# A helical minibinder against an RNA methyltransferase

The starting design is a 92-residue minibinder that sits against a loop-rich surface of an RNA methyltransferase from candidate phyla bacteria. Every structure and outcome described here is computed, not measured.

The target sequence, possibly one domain of the enzyme: MKKFPFDVALDDIRSAHNVGAIFRTCDGAGVRKLYLGGITPYPPHNRIPKTALGATEYVDWERAEHLLTKLQELRGQGATIIAVEQTKESKPFHQVNYPENTVLVFGNEITGVRTEIVKLANFCVELPMFGHKESLNIATTVGIMCYHLAVS

The starting binder: NAEEYIKLGEFLDKVNTEEIYNLAAKYLKGAKDASSKEAKYVYMKFIFLQAKLKGIDSAIEYTKKQLKKFKDAKSKRFFYLLLIEYYEEKNQ

Backbone model:
């Protein structure tokens, strides 16, 4: 199975349903590593299997109970940390070059990526929104970003 | 203020003891709104810890109390969304 040189980090994702869908996306898009930060449900959580459909067996994942510390460590090892978050300085996701060893950070469904992680990130990217809604479901956002990096 | 919320959020993130829970509970009792990103983060982590230490029904009741306490639209929306998620978790 092909794996691309980028990782995904989840900053306090509460929904096991979304986490299971994200596992499936990470398998499909060839994500190298999935970090489950803070309160994010992790296997063998009973609701993850319903949407992951066995993908937890193929995705290289680990808990990062203290995600900020983990991301600091990864950046110190040469990773590029990119927060997927709407900020005044965020760039449209398709106008950015994604170096090897990029870590994409996705935030809590309600509160987004926490301020300390946004400050740590090399930069932020956003999905341009053309309709009435200001954001998409987090699992959908992960899917768009991961496939963009995998096929671009 | 934002710095105090950031520090409390770090404690809640790193340490999940009853002592930190009691400290956070005391601090949040004096909170005047929950509209900032930093305040929302602290409330989210605190309520998660409430659910772990005292059960999901306790977290639901606490969230309902905050919904009654805060009158601004941003804080009310935040606590409504949290309440929905906890009810969904309880029913599963």
């Amino acid at each position: 199975m092909k794996k691309f040189p980028f990782d995904v980090a989840l900053d306090d994702i509460r929904s096991a349903h979304n986490v299971g869908a994200i596992f499936r996306t990470c398998d499909g898009a060839g994500v190298r590593k999935l970090y489950l930060g803070g309160i994010t449900p992790y296997p063998p959580h009973n609701r993850i299997p319903k949407t992951a459909l066995g993908a937890t067996e193929y995705v290289d994942w680990e808990r990062a109970e203290h995600l900020l510390t983990k991301l600091q460590e990864l950046r110190g090892q040469g990773a590029t940390i990119i927060a997927v978050e709407q900020t005044k300085e965020s760039k449209p996701f398709h106008q950015v070059n994604y170096p090897e060893n990029t870590v994409l950070v996705f935030g809590n469904e309600i509160t987004g990526v926490r301020t300390e992680i946004v400050k740590l990130a090399n930069f932020c990217v956003e999905l341009p929104m053309f309709g009435h809604k200001e954001s998409l479901n987090i699992a959908t956002t992960v899917g768009i970003m991961c496939y963009h990096l995998a096929v671009s | 203020n934002a710095e105090e919320y950031i520090k409390l959020g770090e404690f809640l993130d790193k340490v999940n003891t009853e002592e930190i829970y009691n400290l956070a509970a005391k601090y949040l009792k004096g909170a005047k709104d929950a509209s900032s990103k930093e305040a929302k983060y602290v409330y989210m982590k605190f309520i998660f810890l409430q659910a772990k230490l005292k059960g999901i029904d306790s977290a639901i009741e606490y969230t309902k109390k905050q919904l009654k306490k805060f009158k601004d639209a941003k804080s009310k929306r935040f606590f409504y969304l949290l309440l929905i998620e906890y009810y969904e978790e309880k029913n599963q």

Binder helix 3 runs across the site. Its Lys37 and Lys45 form salt bridges with target Glu85 and Asp12, respectively, while its Glu38 and Tyr41 hydrogen-bond to target Thr115 and Arg114. Helix 5 covers target Ile110 with hydrophobic side chains and meets target Arg14 with acidic ones. Helix 1 lies beside target His66.

Each candidate is compared with the baseline, the best design so far. Its replacements carry forward only if it becomes the new baseline.

## Helix 5 beside target Arg14 and Ile110

The first candidate, E89Y, is predicted to bind far more weakly. Binder Glu89 forms a salt bridge with target Arg14, and with tyrosine there the binder cannot be placed reliably. Exchanging a complementary charge for a bulky neutral ring is the likely cause.

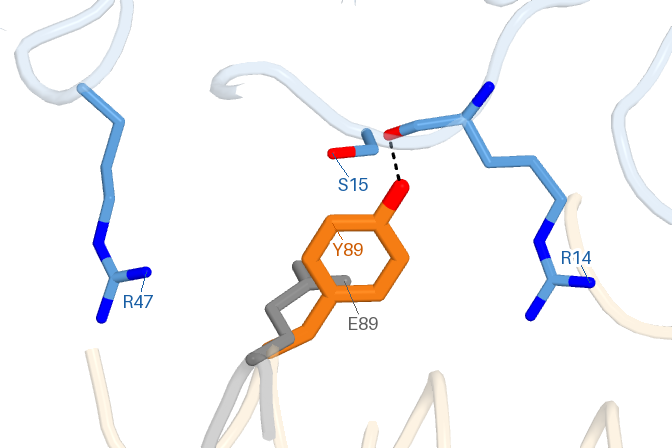
E89Y near target Arg14, Ser15 and Arg47, with the old side chain in gray, the new one in orange and target residues in blue. Dashes in these pictures mark polar contacts in a single prediction; only those that persist from model to model count as bonds in the text.

L81F leaves predicted binding about the same. Binder Leu81 rests against target Ile110, and phenylalanine also reaches target Arg14 and Glu109. Other contacts come and go, with binder Glu38 losing its hydrogen bond to target Thr115. A wider reach need not bring a net gain.

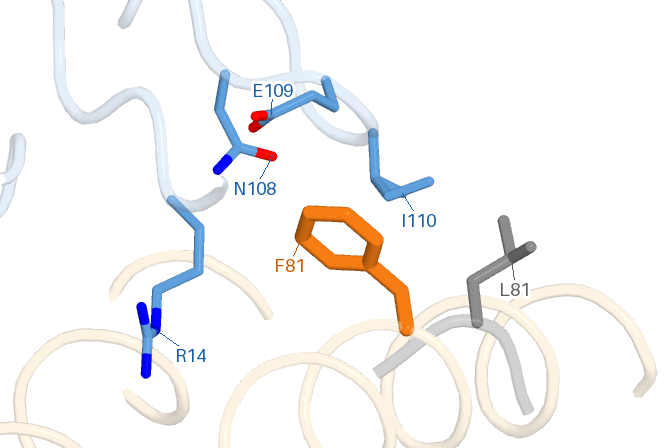
L81F beside target Arg14, Asn108, Glu109 and Ile110.

With E85R, predicted binding is much weaker. Binder Glu85 pairs with target Arg14 but also lies near the negative target Glu109. Arginine might suit that acid, yet no dependable complex emerges, plausibly because its long, positive side chain is repelled by Arg14.

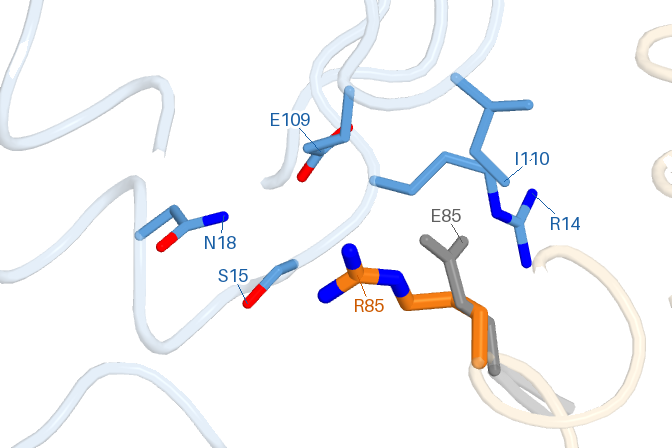
E85R among target Arg14, Ser15, Asn18, Glu109 and Ile110.

E85Q is predicted to improve binding and becomes the baseline. Glutamine gives up the salt bridge but still lies against target Arg14, while binder Met44 and Phe48 gain contact with target Thr111 and Arg14, respectively. A neutral amide probably suits this spot between opposite charges because it repels neither.

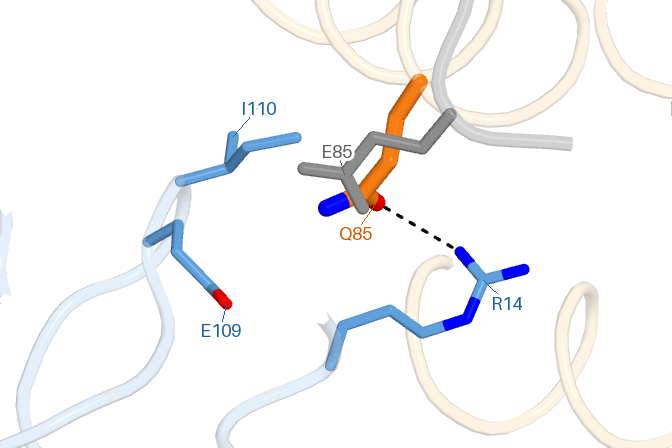
E85Q with target Arg14, Glu109 and Ile110.

## Helices 3 and 5, and a loop outside the contact surface

F48Y makes little difference to predicted binding. On helix 3, binder Phe48 touches target Arg14 and Ile39, whereas tyrosine keeps only the Ile39 contact. Its added hydroxyl finds no hydrogen-bond partner on the target in this candidate.

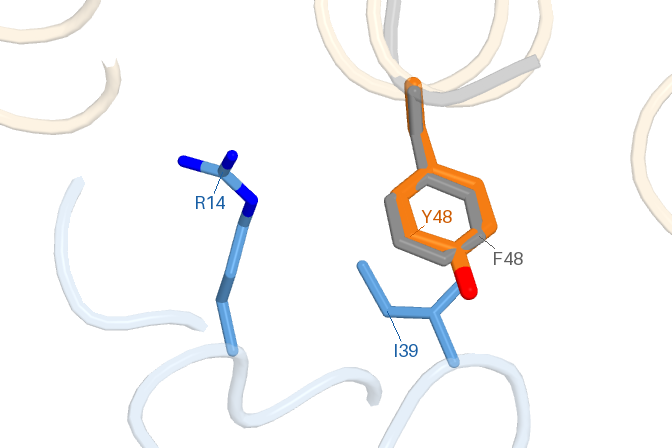
F48Y next to target Arg14 and Ile39.

The L81A candidate is predicted to bind about as tightly as the baseline, so leucine stays. Alanine still touches target Ile110, suggesting that this contact does not need a long side chain.

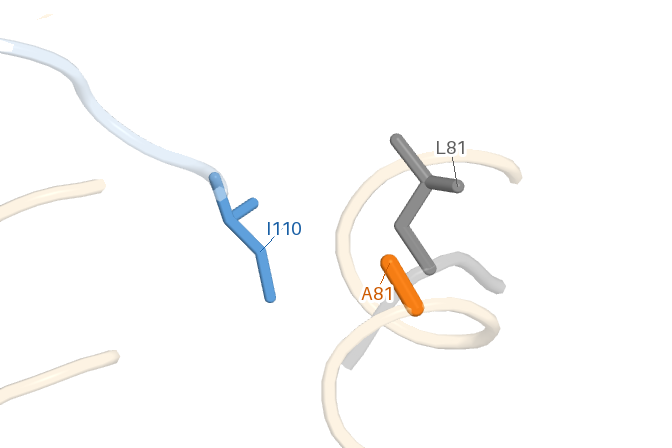
L81A facing target Ile110.

Together, F78V, Y86W and E89L give a far poorer predicted binder. In the baseline, binder Phe78 covers target Ile110 and Thr111, while binder Tyr86 and Glu89 engage target Arg14. The candidate has no trustworthy placement. Reduced hydrophobic cover, a larger ring and a missing salt bridge could all contribute, and their effects cannot be separated here.

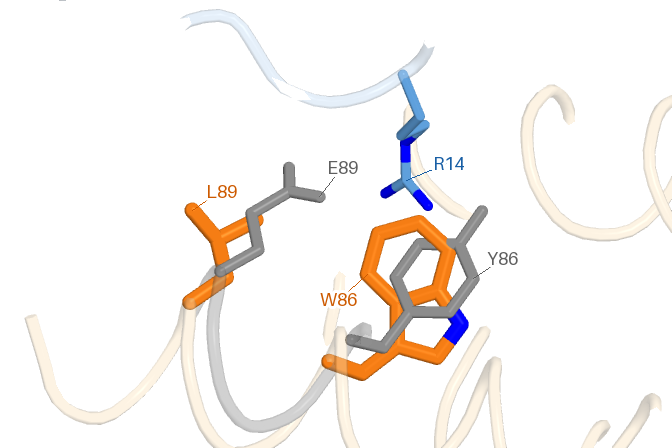
E89L and Y86W near target Arg14, with the candidate overlaid on the earlier design's pose.

Predicted binding is essentially unchanged by T17N. This binder position lies in a loop, where neither threonine nor asparagine makes lasting contact with the target.

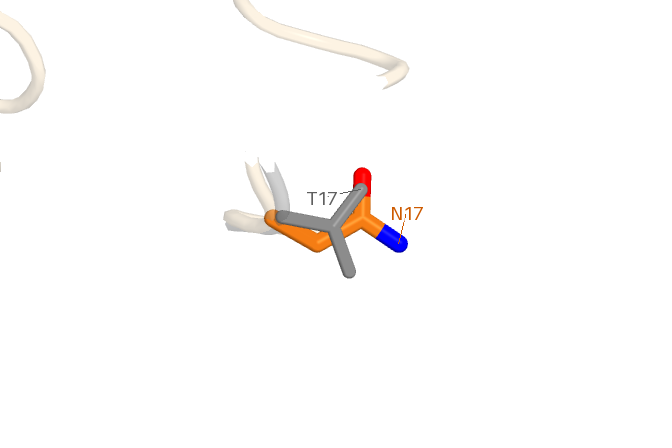
T17N, with no target residue close enough to be drawn.

Combining E38Q, K45Q and F48L is predicted to impair binding severely. These helix 3 positions supply the hydrogen bond to target Thr115, the salt bridge to target Asp12 and the ring against target Arg14 and Ile39. The resulting complex is too uncertain to interpret. Losing charge and aromatic surface together may be responsible, but no single replacement can be blamed.

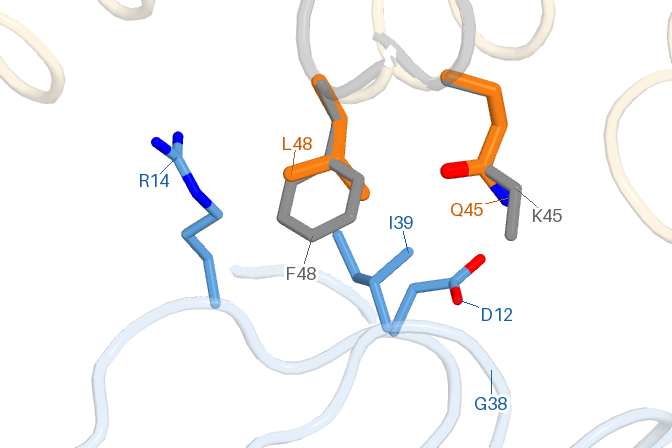
F48L and K45Q overlaid on the earlier design's pose, near target Asp12, Arg14, Gly38 and Ile39.

E89L alone is predicted to bind more weakly. The salt bridge to target Arg14 gives way to glancing contact with target Arg14 and Arg47, and binder Met44 loses touch with target Thr111. Since both leucine and tyrosine do worse than glutamate, the negative charge appears to matter at binder position 89.

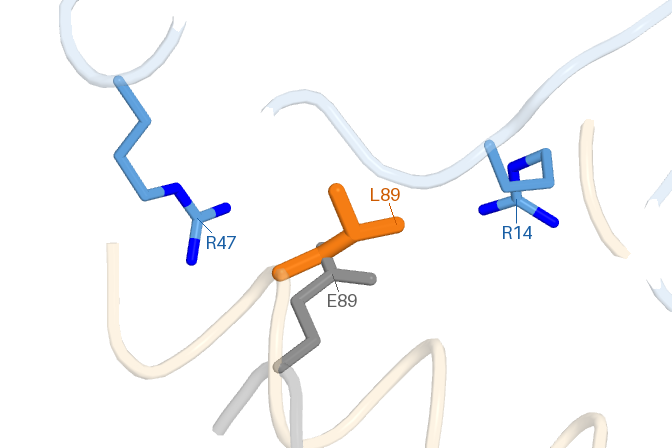
E89L beside target Arg14 and Arg47.

Together, F48Y, K52E and Y86F give a better predicted binder, and all three enter the baseline. Binder Tyr48 keeps the ring's contacts with target Arg14 and Ile39 and adds a hydrogen bond to target Asn108. Binder position 52 makes no steady contact before or after, and Phe86 only grazes Arg14, against which Tyr86 rests in the previous baseline. Target Asp12 gains a hydrogen bond from binder Tyr41 and closer contact with binder Lys45, which leaves Ile39.

The bond to Asn108 is a tempting explanation, but F48Y alone neither forms it nor improves the prediction. The credit belongs to the combination.

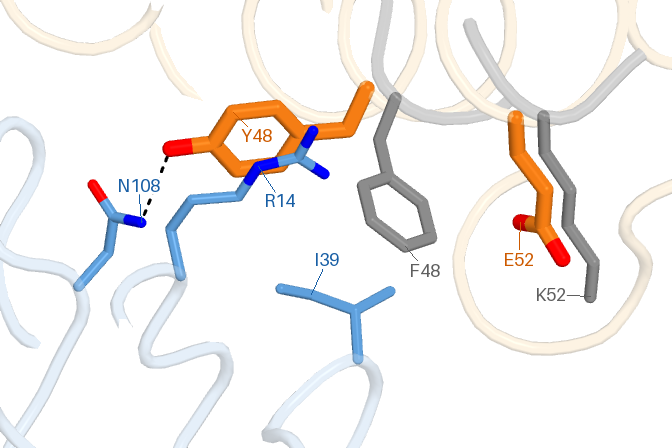
F48Y and K52E with target Arg14, Ile39 and Asn108.

## Around target Ile110, Asp12 and His66

L81Y makes predicted binding much weaker. Like leucine, tyrosine touches target Ile110, and it adds hydrogen bonds to target Asn108 and Glu109. However, binder Tyr41 loses its bond to target Asp12, and binder Met44 trades target Asn108 for Ile39. Accommodating the hydroxyl may disturb helix 3. Phenylalanine is tolerated here, although in an earlier baseline, so size alone is an uncertain explanation.

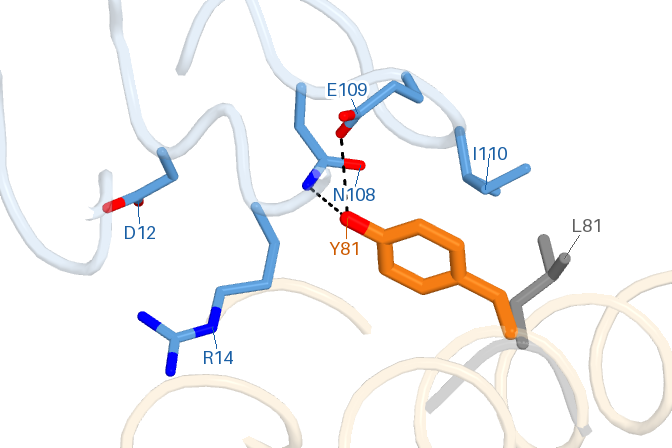
L81Y near target Asp12, Arg14, Asn108, Glu109 and Ile110, with the old binder overlaid on the new pose.

D13E has no clear effect on predicted binding. On helix 1, binder Asp13 pairs with target Arg114 while sitting near the like charge of target Asp12. Glutamate keeps the pairing and avoids that close approach, and binder Arg77 gains a salt bridge to target Glu134. The contacts do not explain why no benefit follows.

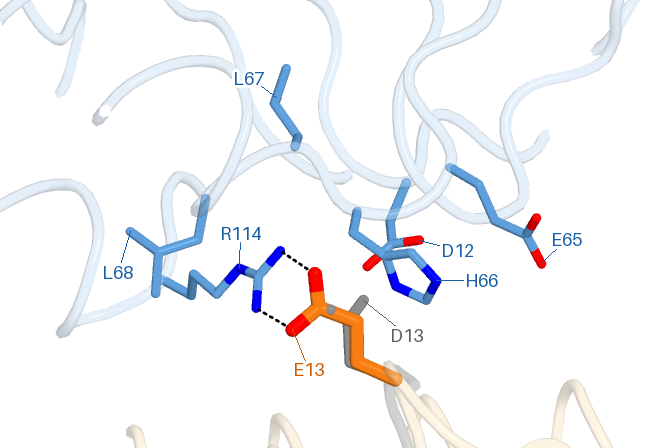
D13E near target Asp12, His66 and Arg114.

K45Q alone is predicted to impair binding. Binder Lys45 lies against target Asp12 in a salt bridge. Glutamine offers only a hydrogen bond, and binder Met44 also loses contact with Asp12. This acid seems to favor a positive partner over a merely polar one.

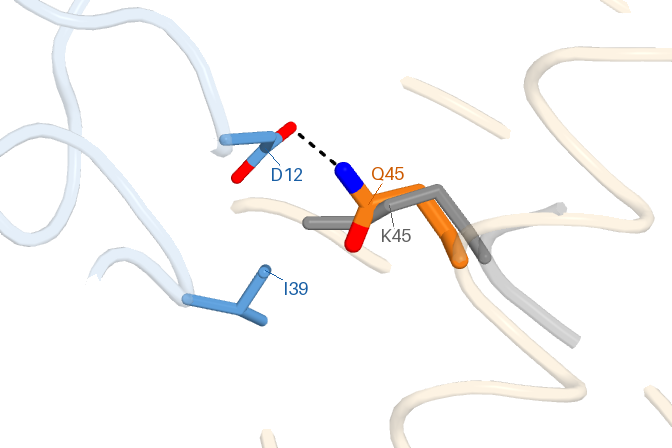
K45Q beside target Asp12 and Ile39.

With K14T, predicted binding stays roughly level. Both lysine and threonine lean on target His66 from helix 1, so neither length nor charge appears essential there.

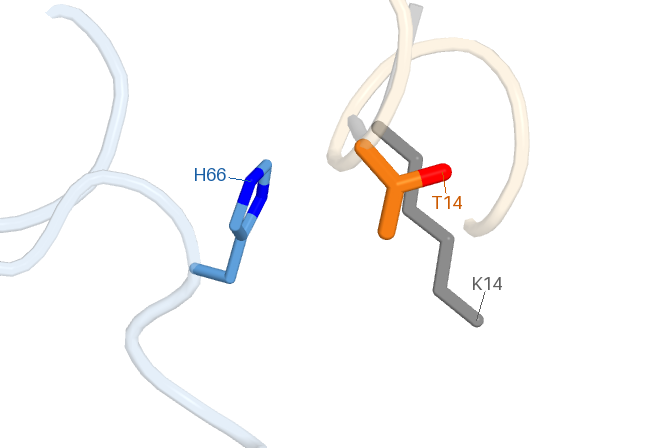
K14T facing target His66.

L81A, applied to the current baseline, is predicted to bind more tightly and is carried forward. Alanine preserves the contact with target Ile110, while binder Ile6 loses contact with target Glu116, which does not readily explain the gain. The same replacement is neutral before F48Y, K52E and Y86F are present, so its value appears to depend on the surrounding sequence.

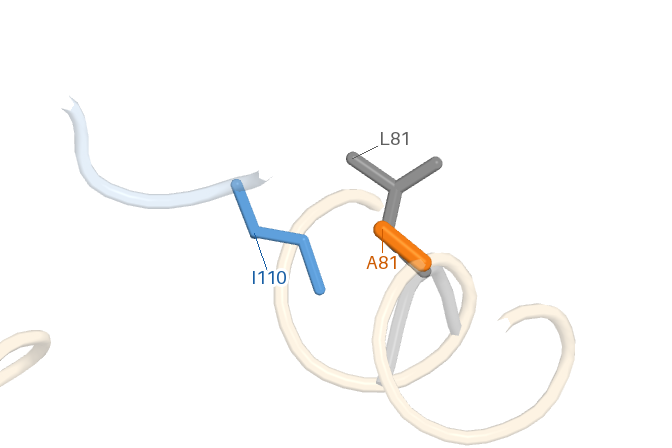
L81A beside target Ile110.

## The face of helix 3

The candidate with E19D, Y41K and Y48E is predicted to bind far more weakly. Binder Glu19, on helix 2, has no stable target contact, but binder Tyr41 engages target Arg114, and Tyr48 meets target Arg14, Ile39 and Asn108. No reliable arrangement is found after the replacements. Removing both rings and putting lysine near Arg114 are plausible causes, though neither is tested separately.

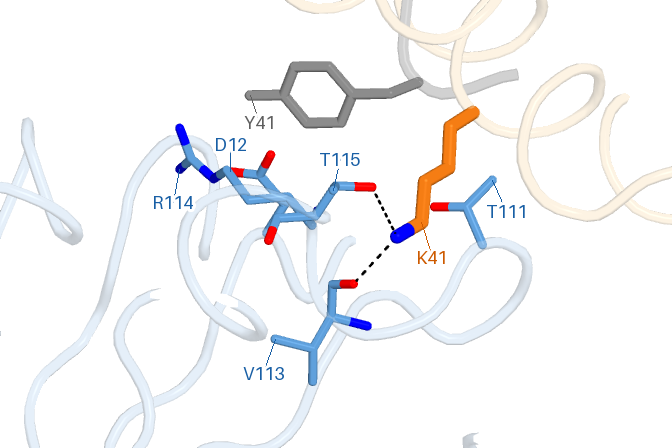
Y41K among target Asp12, Thr111, Val113, Arg114 and Thr115.

With E38I, K45F and Y48H, predicted binding is much weaker. Isoleucine cannot reproduce the side-chain hydrogen bond to target Thr115, phenylalanine cannot form the salt bridge to target Asp12, and histidine may not reach target Asn108. These remain inferences about the group, since the candidate's position on the target is unresolved.

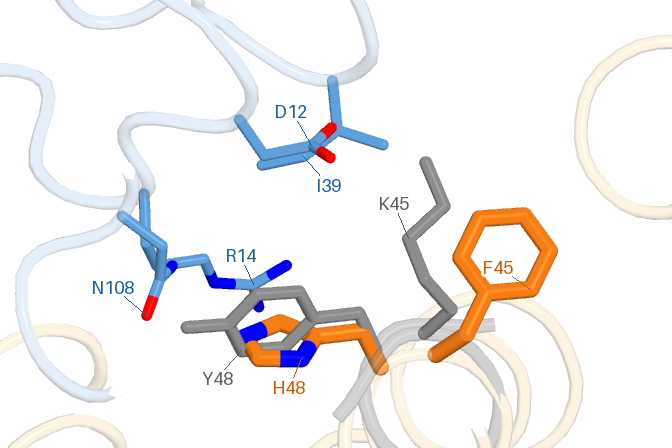
Y48H and K45F overlaid on the earlier design's pose, near target Asp12, Arg14, Ile39 and Asn108.

## The whole interface

The best design carries F48Y, K52E, L81A, E85Q and Y86F, and is predicted to bind far more tightly than the starting design, with a confidently modelled interface.

Its sequence: NAEEYIKLGEFLDKVNTEEIYNLAAKYLKGAKDASSKEAKYVYMKFIYLQAELKGIDSAIEYTKKQLKKFKDAKSKRFFYALLIQFYEEKNQ

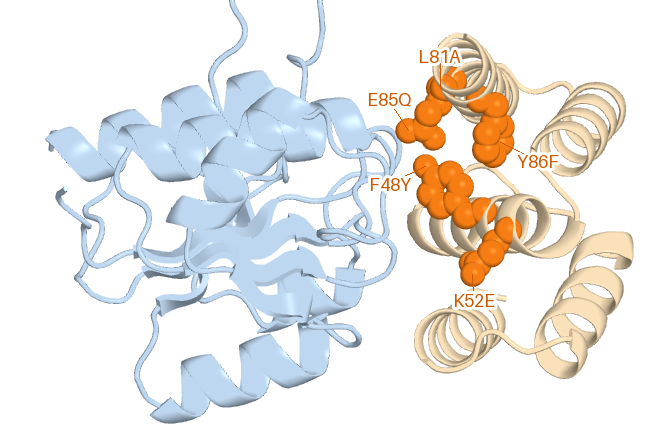
The final complex, with the target in pale blue, the binder in pale orange and side chains that differ from the start as orange spheres.

The predictions favor charges matched to their local surroundings: positive binder Lys45 for target Asp12, negative binder Glu89 for target Arg14, and neutral, polar binder Gln85 between target Arg14 and Glu109.

Along helix 3, the favored design has tyrosines that combine packing with hydrogen bonding, Tyr41 at target Arg114 and Tyr48 at target Arg14, Ile39 and Asn108. Tyr48 is favored in company with binder Glu52 and Phe86. Binder Lys37, Glu38 and Met44 complete this face, although their individual contributions are untested. Around target Ile110, the design keeps hydrophobic binder Phe78 and Leu82, with a small alanine preferred at position 81 in the final context. Binder positions 13, 14 and 17 tolerate the replacements tried.

The predictions argue against removing the charge at binder position 45 or 89, placing arginine at 85 or tyrosine at 81, and stripping several established contacts at once.